# Fitting a nanobody to PurQ

How does a protein grip a surface where charged side chains, hydrophobic groups and exposed backbone lie side by side? Covering nonpolar atoms is generally favorable, but a polar group stripped of water needs a new partner. This site on PurQ, a subunit of phosphoribosylformylglycinamidine synthase from Thermotoga maritima, poses that problem across its helices and loops.

Target sequence: MKPRACVVVYPGSNCDRDAYHALEINGFEPSYVGLDDKLDDYELIILPGGFSYGDYLRPGAVAAREKIAFEIAKAAERGKLIMGICNGFQILIEMGLLKGALLQNSSGKFICKWVDLIVENNDTPFTNAFEKGEKIRIPIAHGFGRYVKIDDVNVVLRYVKDVNGSDERIAGVLNESGNVFGLMPHPERAVEELIGGEDGKKVFQSILNYLKR

Starting nanobody: QLQLQESGPGLVKPSETLSLTCTVSGGSVSSSGPRWGWIRQPPGKGLEWIGHILLLGVTRYNPSLENRVTISVDTSKNQFSLKLSSVTAADTAVYYCARLVLDVLRRNRILVKYRGQGTLVTVSS

In silico complex, binder last:
């Protein structure tokens, strides 16, 4: 039976379809969930990018944010797998589920391109299909992707070259429990060779490997 | 460096409430992810998990103690506490405060990452 996964739909999001499609073609049963939904039925929860963070922070959204934040924190406590991509990474940091900060790119410019990454840690639910030290190619699209290291952190992915000024070229980090993964690159956009590459499929395969264990 | 220090009375009379405080330094009790908890070791016995609390105030207690246990957090003092009511001589133990972590690669086991030095609490008249 296909594992159930959800994509959280935040107000103003237009990029949740990429995450849904990536789940669908990679052996999951995907669902969209709103900010009032429960997450108990899902084994994987994806917080996508593709919305204005200013819209996320506006006062009228506070109560809805608190409801889904409670469900995400409950899921994290229960050991459910949570992946925050781009804006979703920033949300996980704001909730205190991941350490660090995301600031404006060092160039001051929005960056949209394919980048080379190093898999620094393959002993995780999200990366066990990769070899340690494997070089992979995944797209980025952000203006506020500069990671600032506040404390020791489990680094999972690192940029090969400095692209945005991130401390130690960190591109993706894991929480201490190993079930909450935040990254700036978009693995959901690297799942088909015709689009530019499929190295992101191994993230979804890694999750399946973990869930079937 | 994260450090945990237990404080509280070392002697408690039967039927009263045992009250201990853990002061956290080198880190914050408000940090998400870790669980703040208490374990104890009665004389000549192994370690016994008492309970823990998470960021959202969710508590989990040992079922054998749950009717008598309260764990709470005081973020303004960077502390968390244990209250164990209606104590008997069976509650005499060394009490440790701890930072606990769920490890998903080890089948969701709860691991003790940091532990205080422990404080002996004797229940006696």
């Amino acid at each position: 039976m296909k594992p159930r996964a959800c994509v959280v739909v935040y107000p103003g999001s237009n990029c949740d379809r990429d995450a849904y499609h990536a789940l669908e073609i990679n052996g999951f049963e995907p669902s969209y969930v709103g900010l009032d939904d429960k997450l108990d039925d899902y084994e994987l929860i994806i917080l996508p990018g593709g919305f204005s963070y200013g819209d996320y922070l506006r006062p009228g959204a506070v109560a809805a944010r608190e409801k889904i934040a409670f469900e995400i924190a409950k899921a994290a406590e229960r050991g459910k797998l949570i992946m925050g991509i781009c804006n979703g990474f920033q949300i996980l940091i704001e909730m205190g589920l991941l350490k660090g900060a995301l600031l404006q790119n060092s160039s001051g410019k929005f960056i949209c391109k394919w980048v080379d990454l190093i898999v620094e840690n393959n002993d995780t639910p999200f990366t066990n299909a990769f070899e340690k030290g494997e070089k992979i190619r995944i797209p980025i699209a952000h203006g506020f992707g500069r990671y600032v290291k506040i404390d020791d952190v489990n680094v999972v992915l690192r940029y090969v070259k400095d692209v945005n000024g991130s401390d130690e070229r960190i591109a993706g980090v894991l929480n201490e429990s190993g079930n909450v993964f935040g990254l700036m690159p978009h693995p959901e956009r690297a799942v088909e060779e015709l689009i530019g590459g499929e190295d992101g499929k191994k993230v979804f395969q890694s999750i399946l490997n973990y869930l079937k264990r | 460096q994260l450090q945990l220090q237990e404080s509280g009375p070392g002697l408690v009379k039967p039927s009263e409430t045992l009250s201990l405080t853990c002061t956290v330094s080198g880190g914050s009790v408000s940090s998400s992810g870790p669980r703040w908890g208490w374990i104890r070791q009665p004389p000549g016995k192994g370690l016994e998990w008492i309970g823990h609390i998470l960021l959202l105030g969710v508590t989990r207690y040992n079922p054998s103690l749950e009717n008598r246990v309260t764990i709470s957090v005081d973020t303004s003092k960077n502390q968390f506490s244990l209250k164990l009511s209606s104590v008997t001589a069976a509650d005499t133990a060394v009490y440790y405060c701890a930072r606990l972590v769920l490890d998903v690669l080890r089948r969701n086991r709860i691991l003790v990452k940091y532990r205080g030095q422990g404080t002996l609490v004797t229940v006696s008249s």

Every structure here, like every gain, loss or tie, is a computational estimate rather than a measurement. Numbering runs sequentially along each chain, not by an antibody scheme. Each candidate is built on and compared with the template, the best design so far. CDR1, CDR2 and CDR3 are the nanobody's binding loops.

## V104→F

Which word fits predicted binding after V104→F: stronger or weaker?

Prediction: Weaker, so the template stays. In CDR3, valine rests against target G79, G178 and N179, while its backbone hydrogen-bonds to target S177 and Y210. The candidate cannot be placed reliably. An aromatic ring may be too bulky for this close approach.

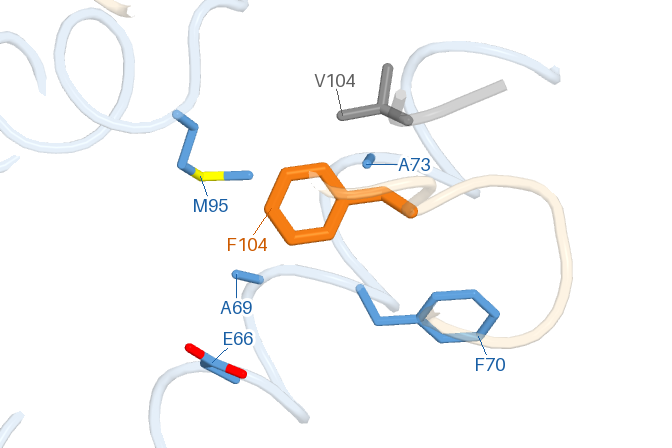
V104→F with the template superimposed, showing the old side chain in gray, the new in orange, and target E66, F70 and M95 in blue. Dashes in these pictures mark polar contacts in a single prediction; the description keeps to bonds found in a majority of the models.

## S32→G

What does S32→G do to the modelled interaction?

Prediction: It loosens it, and serine stays. This CDR1 serine touches target G96 and L97 and hydrogen-bonds to the former's backbone. With glycine, the binding geometry is uncertain, perhaps because glycine offers no side chain and makes the loop more flexible.

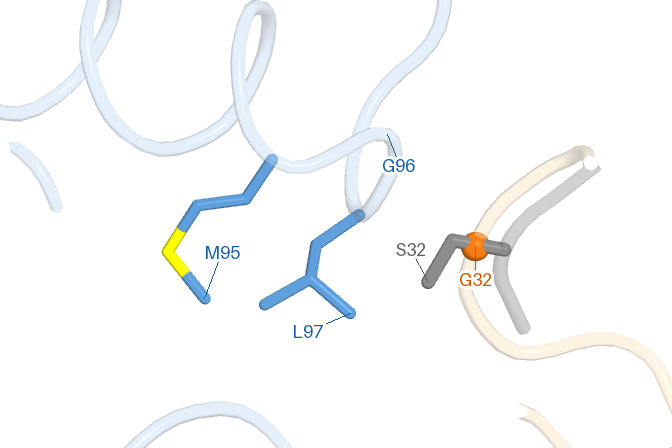
S32→G beside target M95, G96 and L97.

## L55→I, R60→N and L102→N

Would you expect L55→I, R60→N and L102→N together to strengthen, weaken or preserve binding?

Prediction: Weaken, by this estimate, and none is kept. In the template's CDR2, L55 grazes target M95, and R60 forms a salt bridge with target E77 despite the target's nearby R78. In CDR3, the L102 backbone bonds to target S177. No dependable pose emerges. Losing the salt bridge may matter, but the substitutions cannot be separated.

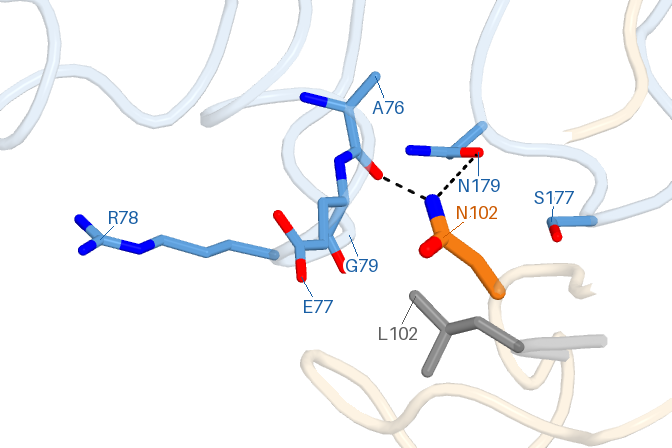
L102→N with target E77, R78 and S177.

## L102→S, V104→N and N108→R

How does a candidate with L102→S, V104→N and N108→R fare against the template?

Prediction: It fares worse and is dropped. All three lie in CDR3, where L102 and V104 bond through their backbones to target S177, and N108 skims target R78, G79 and Y210. The new arrangement is too uncertain to reveal a cause.

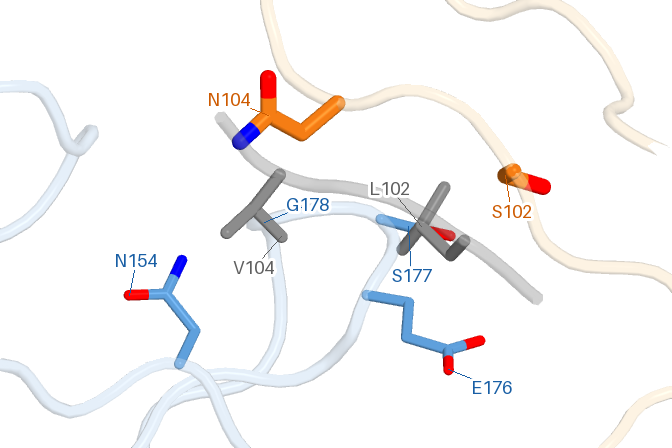
V104→N and L102→S, template superimposed, with target E176, S177 and G178.

## L56→E

Is computed binding stronger or weaker with L56→E?

Prediction: Weaker, so leucine remains. This CDR2 residue lies against target F70, whereas the glutamate candidate finds no convincing placement. A carboxylate is probably a poor partner for that nonpolar ring.

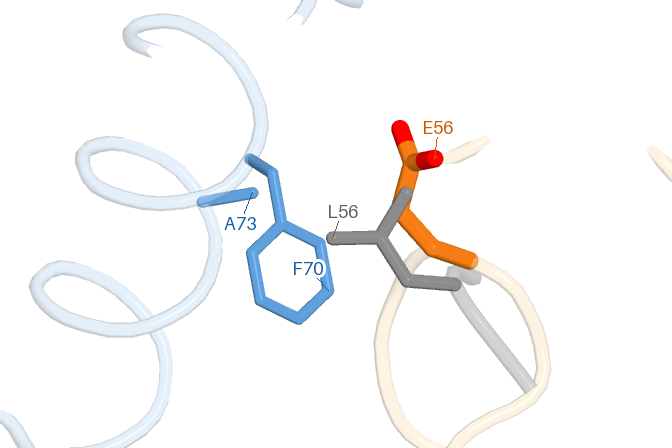
L56→E with target F70 and A73.

## S32→N, L55→M and V104→E

What happens to the modelled interaction with S32→N, L55→M and V104→E?

Prediction: It loosens, and the template stands. These substitutions span all three loops, at positions that meet target G96, M95 and G178, respectively. Their new contacts are unclear. Burying charge in valine's place could be costly, though this candidate does not isolate that effect.

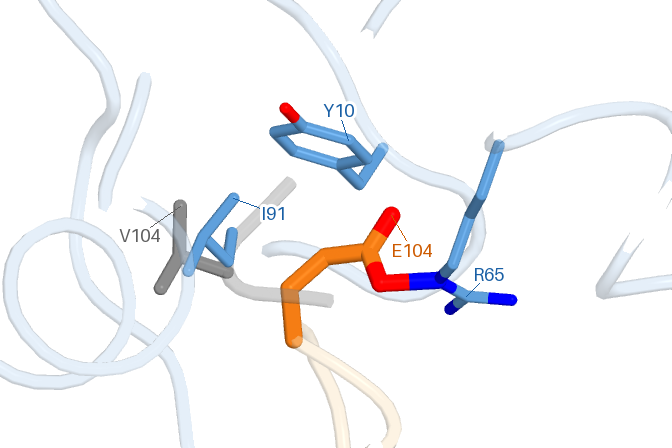
V104→E, template superimposed, with target Y10, R65 and I91.

## V104→H

What is your estimate: does V104→H strengthen, weaken or preserve binding?

Prediction: It weakens it, by this estimate, and valine stays. No trustworthy geometry replaces valine's fit against target G79, G178 and N179. As with phenylalanine, the ring may need more room than the site offers.

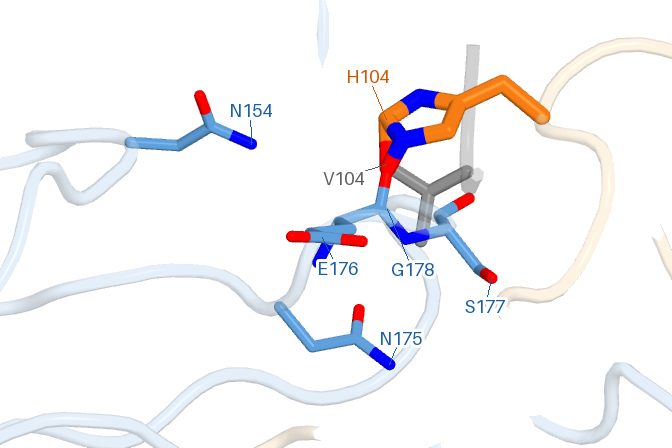
V104→H, template superimposed, with target N175, E176 and S177.

## L105→N

How does L105→N compare with the template?

Prediction: It does worse and is set aside. The CDR3 leucine nestles against target D123, P125 and Y210. With asparagine the pose is unresolved, and a short polar side chain plausibly covers the proline and tyrosine rings less well.

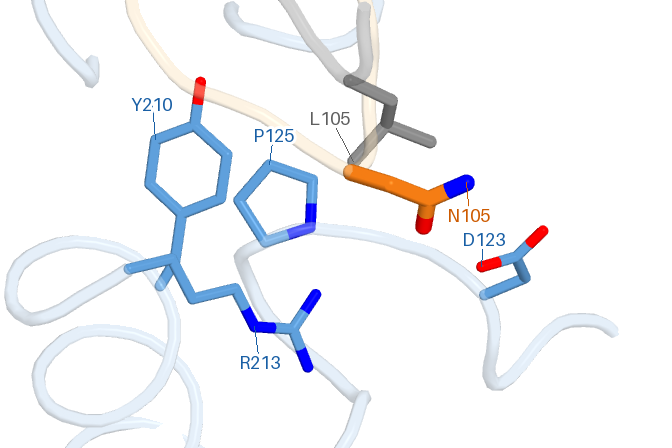
L105→N with target D123, P125 and Y210.

## P34→Y

Stronger or weaker: which describes predicted binding with P34→Y?

Prediction: Far stronger, and this becomes the template. Proline in CDR1 makes no lasting target contact, while tyrosine both lies against target K99 and hydrogen-bonds to it. A ring with a hydroxyl suits lysine's hydrocarbon stem and polar tip. Binder R35 also gains hydrogen bonds to the target's A76 backbone and S177, and binder H52 meets target E77, suggesting that the benefit extends to neighboring positions.

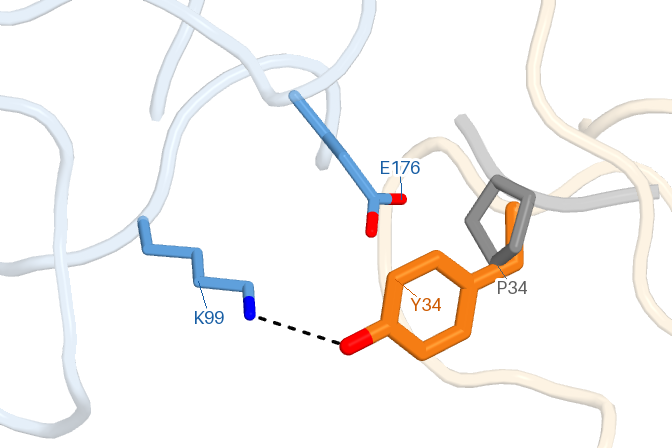
P34→Y with target K99 and E176.

## V29→I, S32→Y and V58→L

What do V29→I, S32→Y and V58→L do to the computed interaction?

Prediction: They tighten it slightly, and all enter the template. In CDR1, position 29 has no steady contact before or after. Where S32 touches only target G96, tyrosine spreads across target G96 through K99 and bonds to the backbone of target L97. In CDR2, L58 keeps valine's contacts with target F70 and K74 but not A73 and E77. Binder H52 and L55 also lose some packing. These losses may offset part of the gain, but individual credit is unknown.

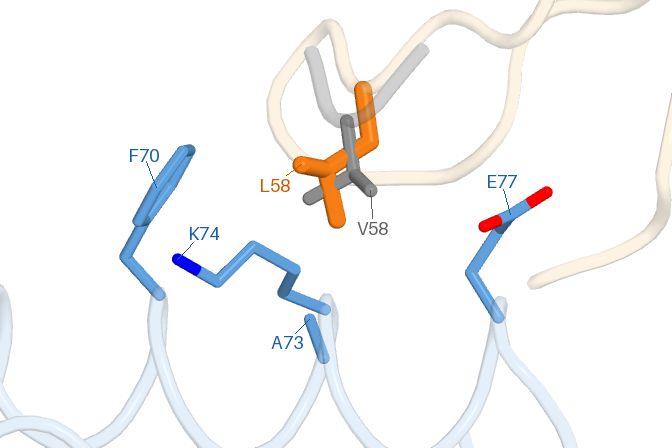
V58→L with target F70, A73, K74 and E77.

## G57→I

Do you expect G57→I to strengthen, weaken or preserve binding?

Prediction: Strengthen, by this estimate, so it is carried forward. Glycine in CDR2 has no persistent contact, and isoleucine only brushes target V62 and R65. Binder L55 regains contact with target G96. The loop may be better positioned, but such light contacts do not fully explain the gain.

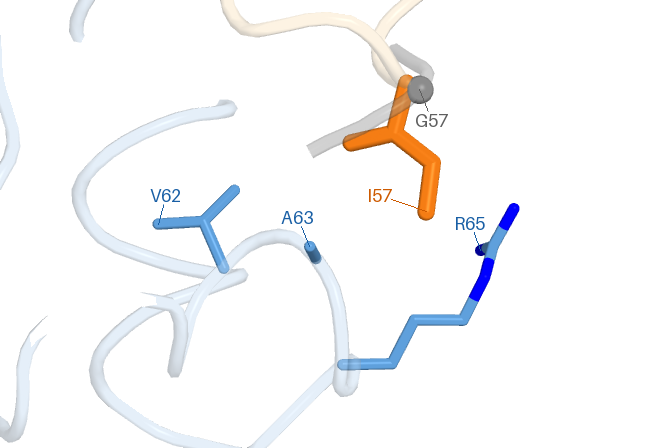
G57→I with target V62, A63 and R65.

## L55→V

How does the L55→V candidate fare?

Prediction: Far worse, so leucine is retained. From CDR2 it reaches target V62, A73, G96 and L97, while valine keeps only the last two. Binder R35 trades its bonds to the target backbone for a salt bridge with target E77, and binder V104 leaves target G79. New contacts by binder Y32 and Y34 do not compensate. Leucine's reach and shape seem to matter.

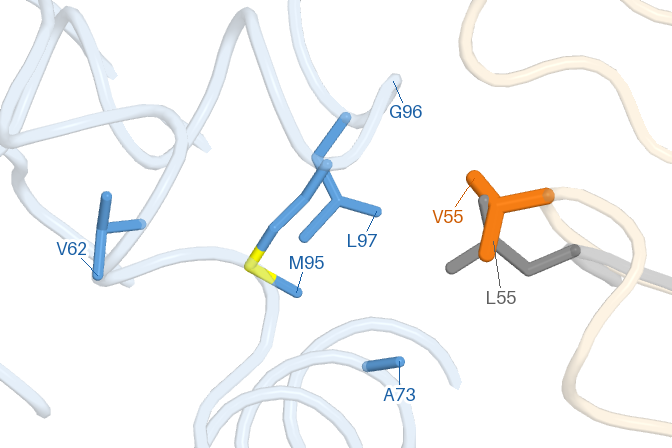
L55→V with target V62, A73, G96 and L97.

## L105→R

Is predicted binding stronger or weaker after L105→R?

Prediction: Neither; it is about equal, and the template is unchanged. Leucine's packing against target D123, P125 and Y210 gives way to a salt bridge with that aspartate, and binder N108 gains a bond to the backbone of target R78. Unlike asparagine, arginine appears to repay the lost packing.

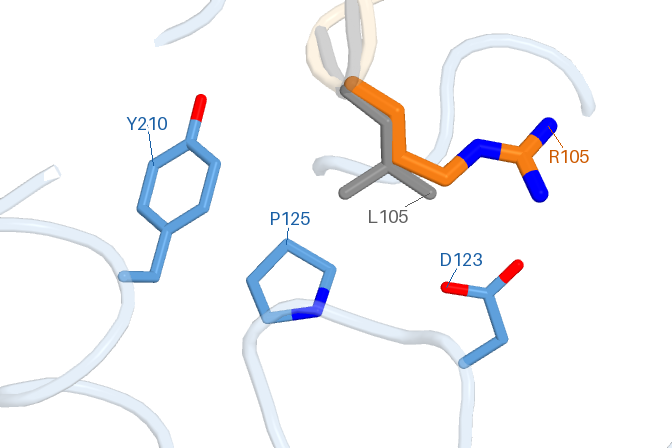
L105→R with target D123, P125 and Y210.

## Y32→M, G33→H and N108→S

How do Y32→M, G33→H and N108→S affect the modelled interaction?

Prediction: They loosen it greatly, and none is kept. In CDR1, methionine only grazes target M95 and G96, giving up tyrosine's broad coverage and hydrogen bond. Histidine, like glycine, bonds to the backbone of target G96, but also contacts target K99, against which binder Y34 no longer packs. CDR3 position 108 stays peripheral. A disturbed CDR1 is a plausible cause, though no substitution is tested alone.

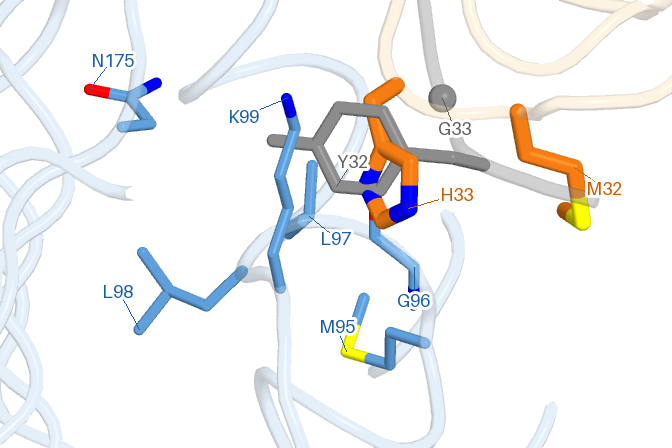
Y32→M and G33→H with target M95 through K99.

## R35→H

Would you estimate that R35→H strengthens, weakens or preserves binding?

Prediction: It weakens it sharply, by this estimate, and arginine stays. From CDR1, arginine hydrogen-bonds to target S177 and the backbone of target A76 and E77. Histidine scarcely reaches target E77 and S177, and is probably too short to bridge helix and loop.

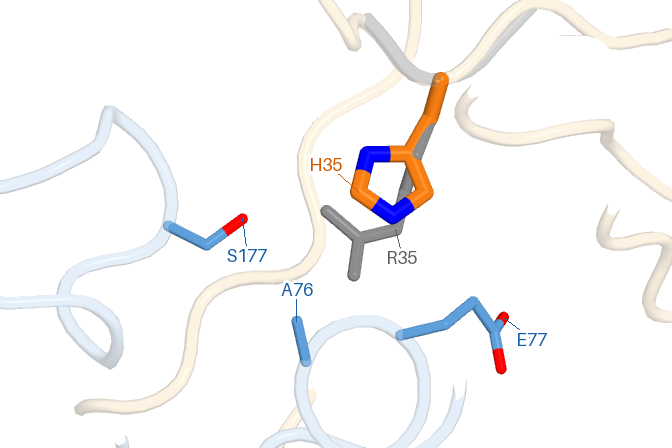
R35→H with target A76, E77 and S177.

## The design with V29→I, S32→Y, P34→Y, G57→I and V58→L

The best design carries these five substitutions and is predicted to bind far better than the start, with a confidently modelled interface.

Final sequence: QLQLQESGPGLVKPSETLSLTCTVSGGSISSYGYRWGWIRQPPGKGLEWIGHILLLILTRYNPSLENRVTISVDTSKNQFSLKLSSVTAADTAVYYCARLVLDVLRRNRILVKYRGQGTLVTVSS

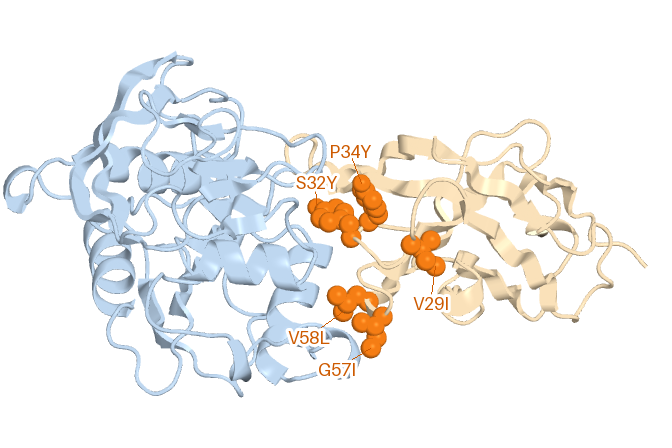
The final complex, with the target pale blue, the binder pale orange and the substituted side chains as orange spheres.

What, then, does PurQ want from a binder? In CDR1, the predictions favor tyrosine at 34 against target K99 and a long hydrogen-bond donor, arginine, at 35. Tyrosine at 32 covers the adjoining target loop, though its support comes from combined substitutions.

In CDR2, they favor hydrophobic side chains, especially leucine at 55 and 56 and isoleucine at 57, while binder R60 pairs with target E77. In CDR3, they favor compact valine at 104, with its backbone bonded to target S177, and either leucine or arginine at 105.

They disfavor rings at binder position 104, shorter side chains at 35 or 55, glycine at 32, glutamate at 56 and asparagine at 105.